Interviewer: A tryptophan on a strand, beside a helical surface, marks this site on the NTF2-related export protein from Pterygota.

The target sequence is MEQERRTKVEQACRTAEEFIKHYYEGLDRRRNVMSRLYLDTATLLWNGNGIAGKEFIQKFFENLPSTDHIVSSIDSQPLTTGSTCHFPLTIVVSVSGFIAFCQEQPQAFQQQLLITAEGDKWKIVSDCFRFQEP

The starting minibinder, 80 residues long, is RTVEVQDKSGREVREPWLVVEGGKLYLAWVVIDDDELSERQVELPLEEEMEVVLNGRRYRVRLELDENGRIVDPRIEPLN

Computed backbone of the complex, before any changes:
């Protein structure tokens, strides 16, 4: 029982790490595929700007200047639901790091993602990005 | 003694890990297929030591079983 919980927590952490690597790689180098990472009804709150729907989220990213992300930390926590869990696994992921636009001076950021399994595929439910002031 | 696993997708295979669920042992890994991230798993036999080969990459799996047959201290490490 303790081993089962330990391995499930490790699984969530590994899933979150791989998802974050894939997320920023896509955003920095393959923005045209970003909608694939979101549920149809997903939401993005980007530094105070709210966008709903994966196609609108992708259009928002495509209109941003070119980015380079450097991840400093990834923290993740699986969420448990109710007494009996037949629901999809959901993970809260917190990211901190630096973002640079068009080779400009890097700026600190914080980002929180809620990701869930849709079948065997992991998708974003909600995405919140914020510049971190000095 | 040796468990061979081939991932049918054949695209990307990340370093695997072990999952214990319902008294069973699984090898788990992540693939990226068509820019989507998916999880895969396969059940492993309950043996205290085995070699696992995932798409040609070799790993040693070790575990202990307690007096009730429960899995204790499952570990996986690469052999390459």
């Amino acid at each position: 029982m303790e081993q089962e919980r330990r391995t499930k927590v490790e699984q969530a952490c590994r899933t979150a790490e791989e998802f974050i690597k894939h997320y920023y790689e896509g955003l920095d180098r393959r923005r045209n595929v970003m909608s694939r990472l979101y549920l149809d009804t997903a939401t993005l709150l980007w530094n105070g700007n709210g966008i709903a729907g994966k196609e609108f989220i992708q259009k928002f990213f495509e209109n941003l200047p070119s980015t380079d992300h450097i991840v400093s930390s990834i923290d993740s926590q699986p969420l448990t639901t109710g007494s009996t869990c037949h629901f999809p696994l959901t993970i809260v992921v917190s990211v901190s790091g630096f973002i640079a636009f068009c080779q400009e001076q890097p700026q600190a950021f914080q980002q929180q993602l809620l990701i869930t399994a849709e079948g065997d595929k992991w998708k974003i439910v909600s995405d919140c990005f914020r510049f971190q002031e000095p | 003694r040796t468990v061979e696993v081939q991932d049918k997708s054949g695209r990307e295979v990340r370093e695997p890990w072990l999952v214990v669920e319902g008294g069973k042992l699984y090898l788990a890994w992540v693939v990226i297929d068509d820019d989507e991230l998916s999880e895969r798993q396969v059940e492993l036999p309950l043996e205290e030591e085995m070699e696992v080969v995932l798409n040609g990459r070799r790993y040693r799996v070790r575990l202990e079983l307690d007096e009730n047959g429960r899995i204790v201290d499952p570990r996986i490490e690469p052999l390459n």

How do they meet?

Designer: All structures and outcomes here are computed predictions, not laboratory measurements. The binder's fourth strand forms backbone hydrogen bonds with target Trp122 and Asp120. An acidic binder loop faces target Arg30 and Arg36, while the second strand follows the target helix bearing Glu4, Lys8 and Gln11.

Interviewer: What happens with the binder mutations W17Q/L37E?

Designer: They rank far worse than the start, and the binder cannot be placed reliably. Trp17 lay against target Gln11 and Arg14, and Leu37 against target Glu18, Phe19 and Trp122. Burying a charge there is plausibly costly, but either mutation could be responsible.

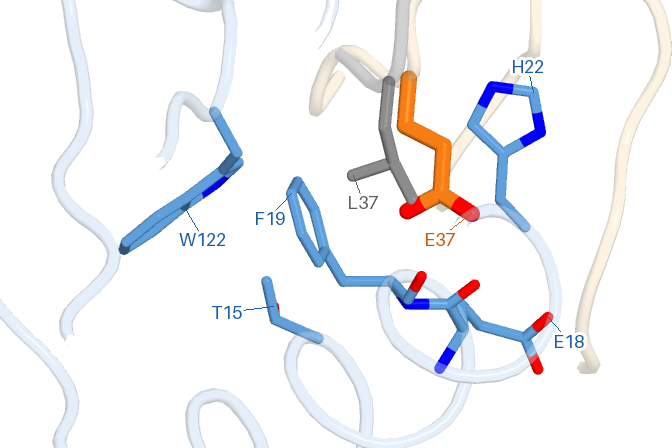
L37E is overlaid on the earlier pose near target Phe19 and Trp122, with the old side chain gray, the new orange and target residues blue. In every panel, a dashed line is a polar contact in that particular model; the text counts only contacts that most of the models share.

Interviewer: And R14G/G22D?

Designer: This pair comes out ahead in the prediction and becomes the best design so far. The binder's loops give up Arg14's salt bridge to target Glu18 and put Asp22 near the like-charged target Glu4. Binder Asp73 gains a backbone hydrogen bond to target Gln3, but the contacts hardly explain the improvement.

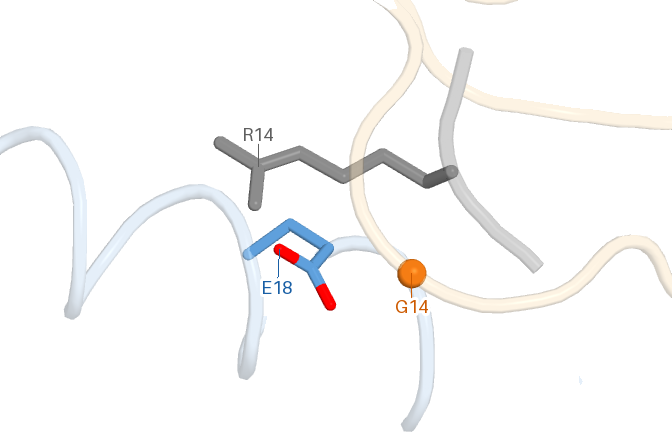
R14G is shown beside target Glu18.

Interviewer: What about E21D/Y26L/P74V?

Designer: Predicted binding is stronger, and all three carry forward. The shorter Asp21 keeps the salt bridge to target Lys8 and now packs against it. Binder position 26 makes no steady contact either way, and Val74 touches target Gln3 as proline did. No single mutation can take the credit.

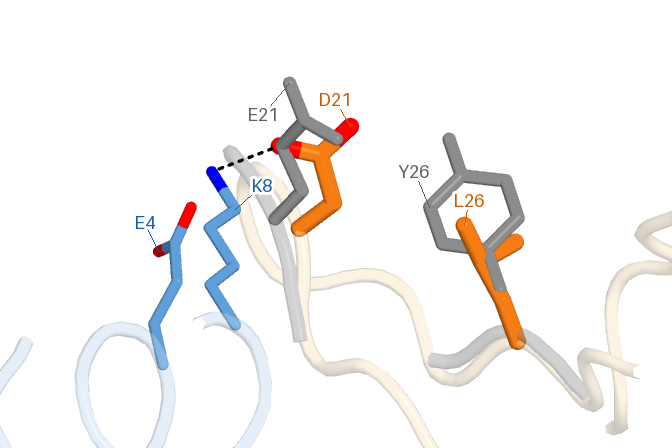
E21D/Y26L appears with target Glu4 and Lys8.

Interviewer: How does E15I/L18R/V19H fare?

Designer: It ranks far worse. Ile15, like the glutamate, only grazes the target. Arg18 gains a salt bridge to target Glu10 and His19 a hydrogen bond to target Gln11, but binder Asp21 loses target Lys8, possibly a poor trade.

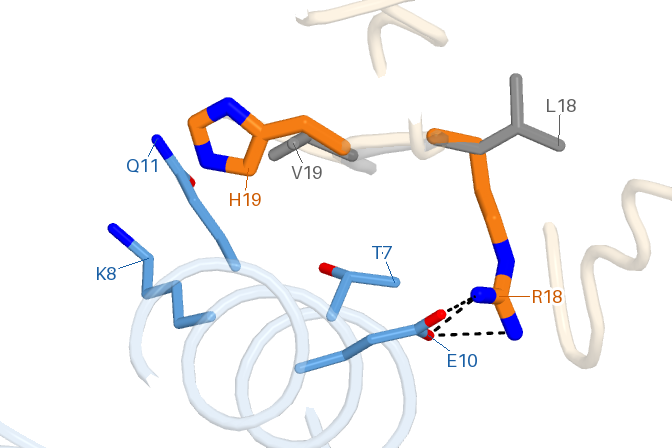
L18R/V19H is drawn with target Lys8, Glu10 and Gln11.

Interviewer: What does D21R/I32L do?

Designer: It is expected to reduce affinity sharply. Leu32 still rests on target His22, but Arg21 forfeits the salt bridge to target Lys8, and binder Glu39 loses target Thr15 and Trp122. The charge reversal is the likelier cause.

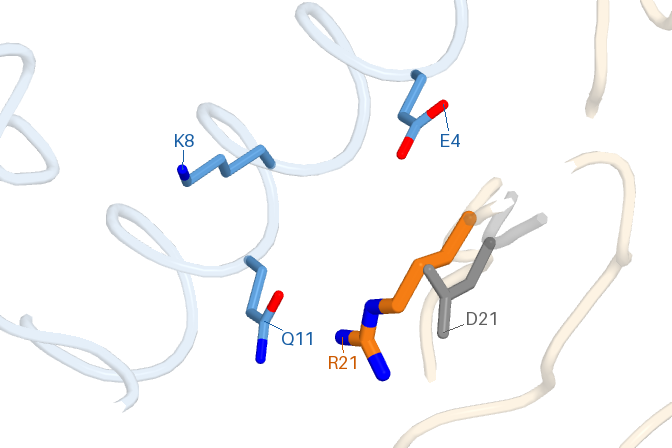
D21R is shown near target Glu4, Lys8 and Gln11.

Interviewer: And D33M/D34I?

Designer: The predicted effect is strongly negative, leaving no dependable binding arrangement. Asp33 had no steady partner, whereas Asp34 formed a salt bridge with target Arg36, which isoleucine cannot supply.

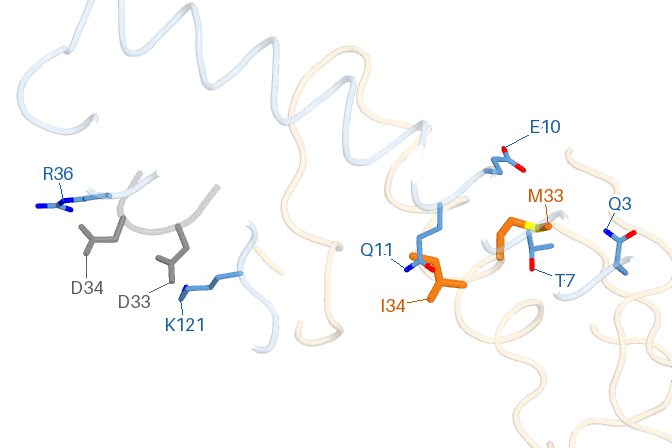
D33M/D34I is overlaid on the earlier pose with target Arg36 and Lys121.

Interviewer: Where does V19A/D34Q/L37F land?

Designer: Far behind in the prediction. Ala19 barely reaches target Gln11, and neutral Gln34 keeps the backbone hydrogen bond to target Arg36 but loses the salt bridge. Phe37 adds contact with target His22, though its bulk may fit poorly.

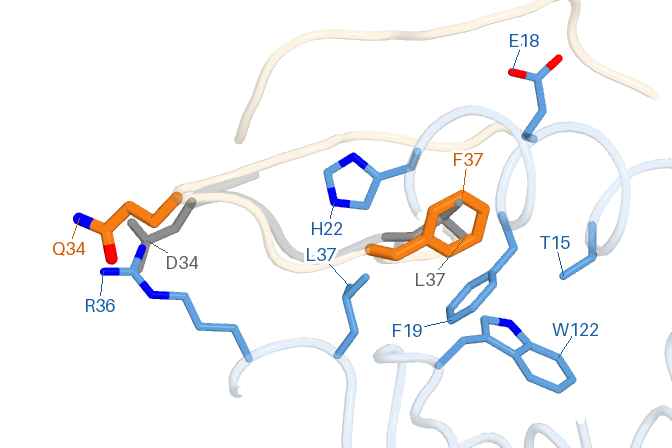
D34Q/L37F appears with target Phe19, His22, Arg36 and Trp122.

Interviewer: What about V19E/D22M?

Designer: Predicted binding is weaker. Glu19 gives up valine's packing on target Gln11, and Met22 loses the backbone hydrogen bond that Asp22 now makes to target Glu4. Binder Asp21 also releases target Lys8, suggesting that this stretch shifts.

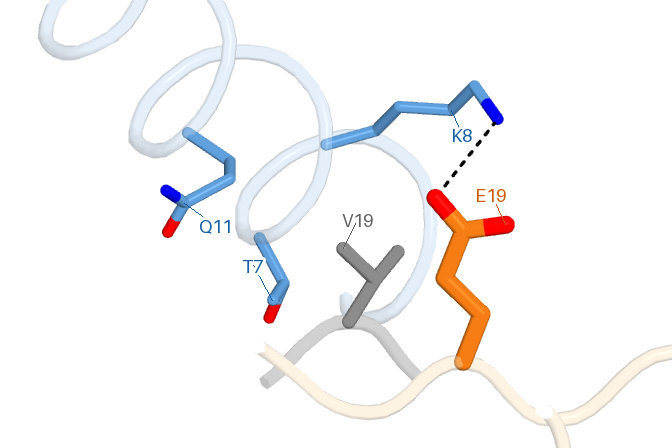
V19E is drawn with target Thr7, Lys8 and Gln11.

Interviewer: And P16N?

Designer: It ranks about the same and is not kept. Either residue in this loop only brushes target Arg14.

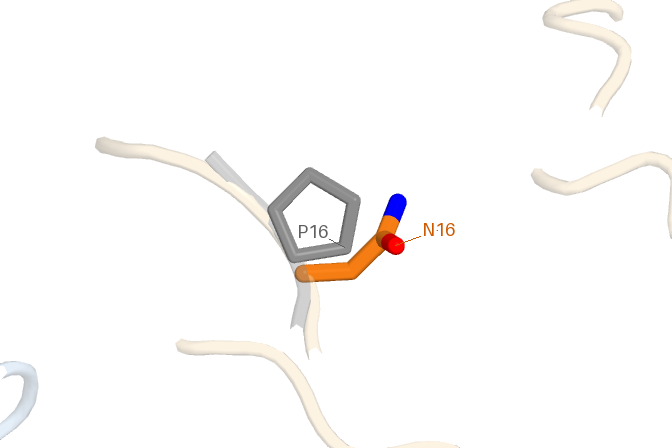
P16N is shown with no target residue close enough to draw.

Interviewer: What does V30H do?

Designer: It is expected to enhance affinity and joins the best design so far. On the third strand, valine scarcely reached target Glu18. Histidine packs against target Arg14, Thr15 and Glu18 and hydrogen-bonds to Thr15. Its longer, polar side chain apparently suits this polar helix face, outweighing contacts lost by binder Val19 and Glu39.

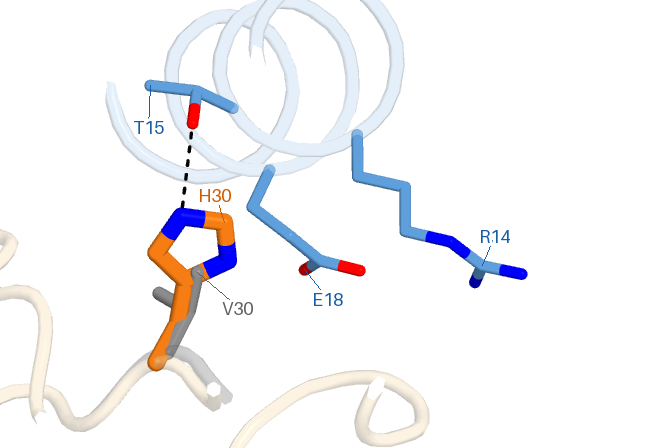
V30H appears with target Arg14, Thr15 and Glu18.

Interviewer: How about D22R/D35F/L37Y?

Designer: This trial ranks far worse. Arg22 keeps the backbone bond to target Glu4, Tyr37 adds target His22, and Phe35 packs widely but sacrifices aspartate's salt bridging to the target's arginines. Extra packing may be no substitute for charge pairing.

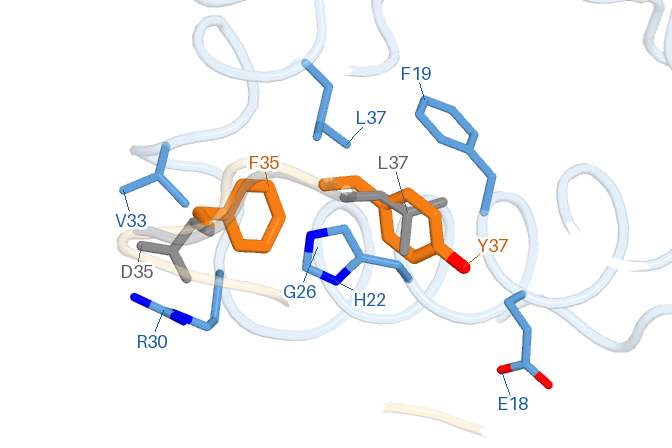
D35F/L37Y is drawn with target Phe19, His22, Arg30 and Val33.

Interviewer: And L18P/L37A/E39K?

Designer: It comes out behind in the prediction. Binder position 18 stays peripheral, while the small Ala37 loses packing on target Glu18 and Trp122. Lys39 trades a hydrogen bond to target Gln11 for packing around target Asp120. Proline may also strain the second strand, so the cause is uncertain.

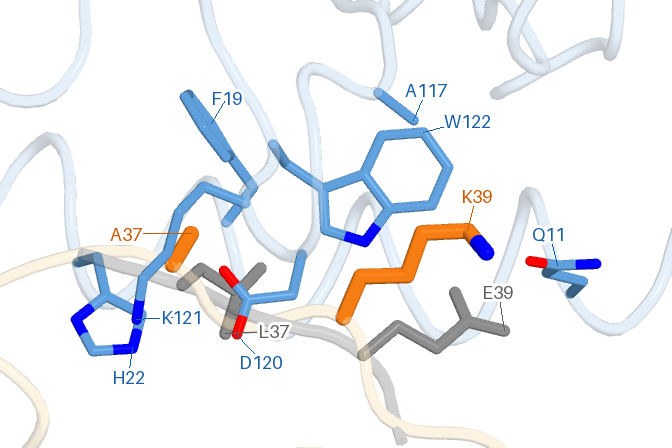
L37A/E39K is shown with target Gln11, Phe19, Asp120 and Trp122.

Interviewer: What happens with W17F?

Designer: The predicted effect is positive, and it carries forward. Phenylalanine covers target Gln11 and Arg14 as tryptophan did, and binder Val19 regains Gln11. The smaller ring may let the strand settle more snugly.

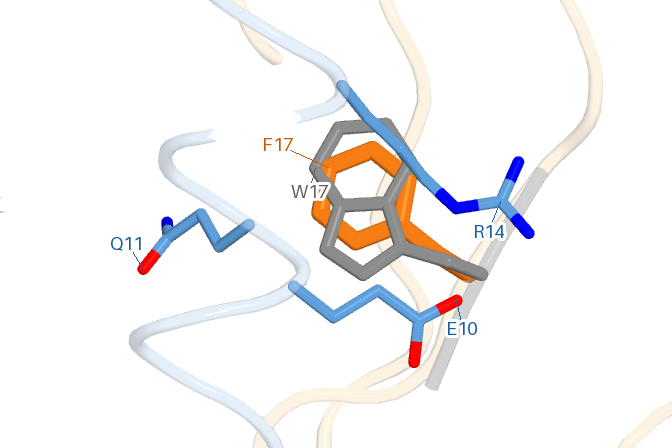
W17F appears with target Glu10, Gln11 and Arg14.

Interviewer: And E36R?

Designer: Predicted binding is far weaker, with no reliable placement of the binder. Glu36 formed salt bridges with target Lys121 and Lys123, which would presumably repel arginine.

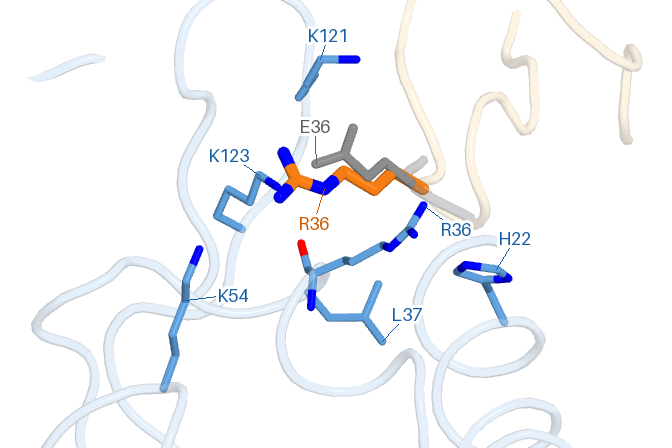
E36R is overlaid on the earlier pose near target Lys121 and Lys123.

Interviewer: What about E39R?

Designer: The ranking is essentially unchanged, so glutamate stays. Arginine leaves target Gln11 for Ala117, Gly119 and Trp122, while preserving the backbone pairing with target Asp120. The exchanges seem to balance.

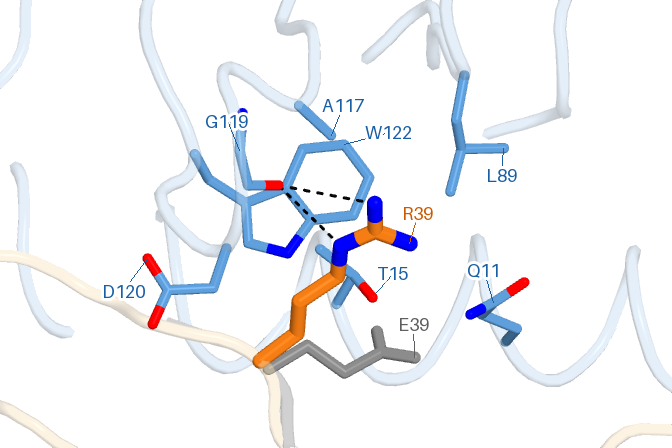
E39R is drawn with target Ala117, Gly119, Asp120 and Trp122.

Interviewer: How does V19Y/L37I/E39A fare?

Designer: It ranks worse. Tyr19 adds target Thr7, Ile37 retains leucine's contacts, and Ala39 loses target Gln11, keeping only its backbone bond. Binder Val20 and His30 also lose some packing, and the individual effects cannot be separated.

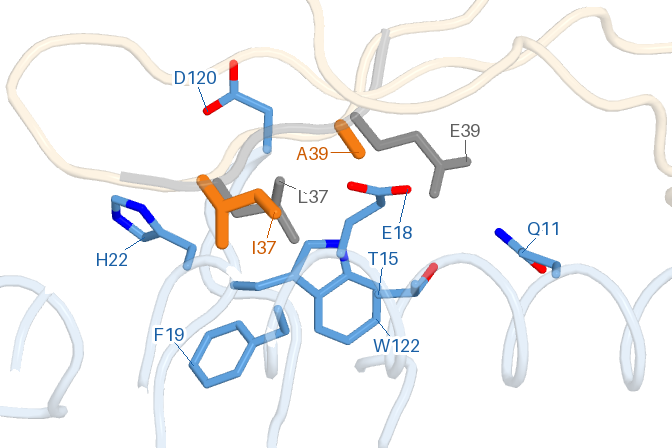
L37I/E39A is shown with target Gln11, Glu18, Phe19 and Asp120.

Interviewer: And V19A/E36A?

Designer: It is expected to reduce affinity. Ala19 loses target Gln11, while Ala36 still touches target Lys121 but cannot form salt bridges. Both losses may contribute.

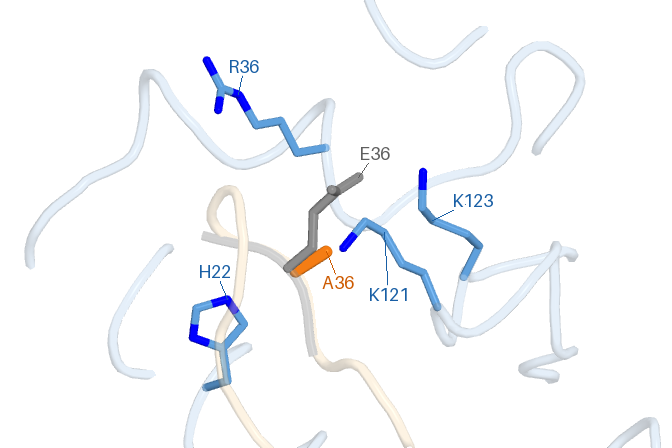
E36A appears with target Lys121 and Lys123.

Interviewer: What does V20I do?

Designer: It comes out level in the prediction and is not kept. Isoleucine retains valine's contacts with target Glu4 and Thr7 and reaches Gln3, without evident benefit.

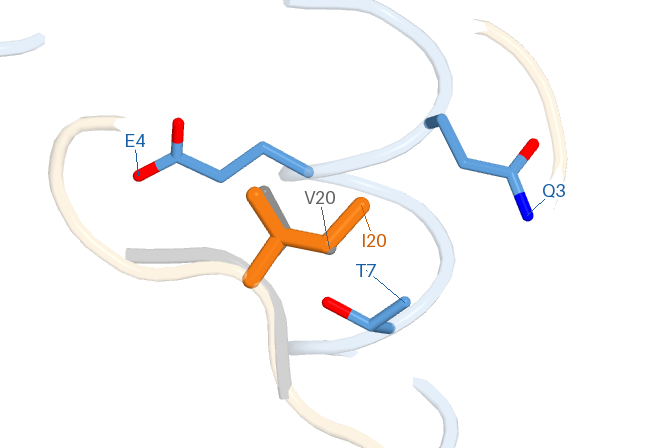
V20I is drawn with target Gln3, Glu4 and Thr7.

Interviewer: Which design is best overall?

Designer: The one carrying R14G/W17F/E21D/G22D/Y26L/V30H/P74V, which ranks far better than the start and has a confidently predicted interface.

Its sequence is RTVEVQDKSGREVGEPFLVVDDGKLLLAWHVIDDDELSERQVELPLEEEMEVVLNGRRYRVRLELDENGRIVDVRIEPLN

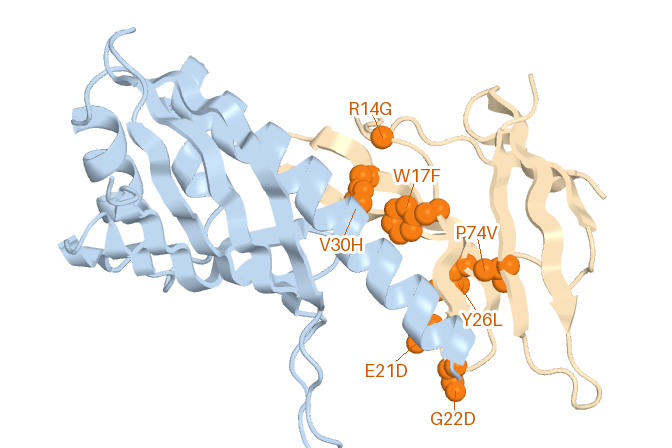
The final complex shows the target in pale blue and the binder in pale orange, with changed side chains as orange spheres.

Interviewer: What does this target want from a binder?

Designer: The predictions favor acidic side chains facing its basic ones: binder Glu36 at target Lys121 and Lys123, binder Asp34 and Asp35 at target Arg36 and Arg30, and binder Asp21 at target Lys8. Of these, only Glu36 is tested alone.

They also favor phenylalanine at binder position 17 and histidine at 30 against the helix, with Leu37 and Glu39 pairing their backbones with the target's. Medium-sized hydrophobic residues look safest at 19 and 37: every trial replacing Val19 or Leu37 falls behind, though always alongside other mutations. Binder positions 16, 20 and 39 tolerate some change. Avoid reversing or removing the charges at 21, 34, 35 and 36, and avoid adding bulk merely to touch more of the target.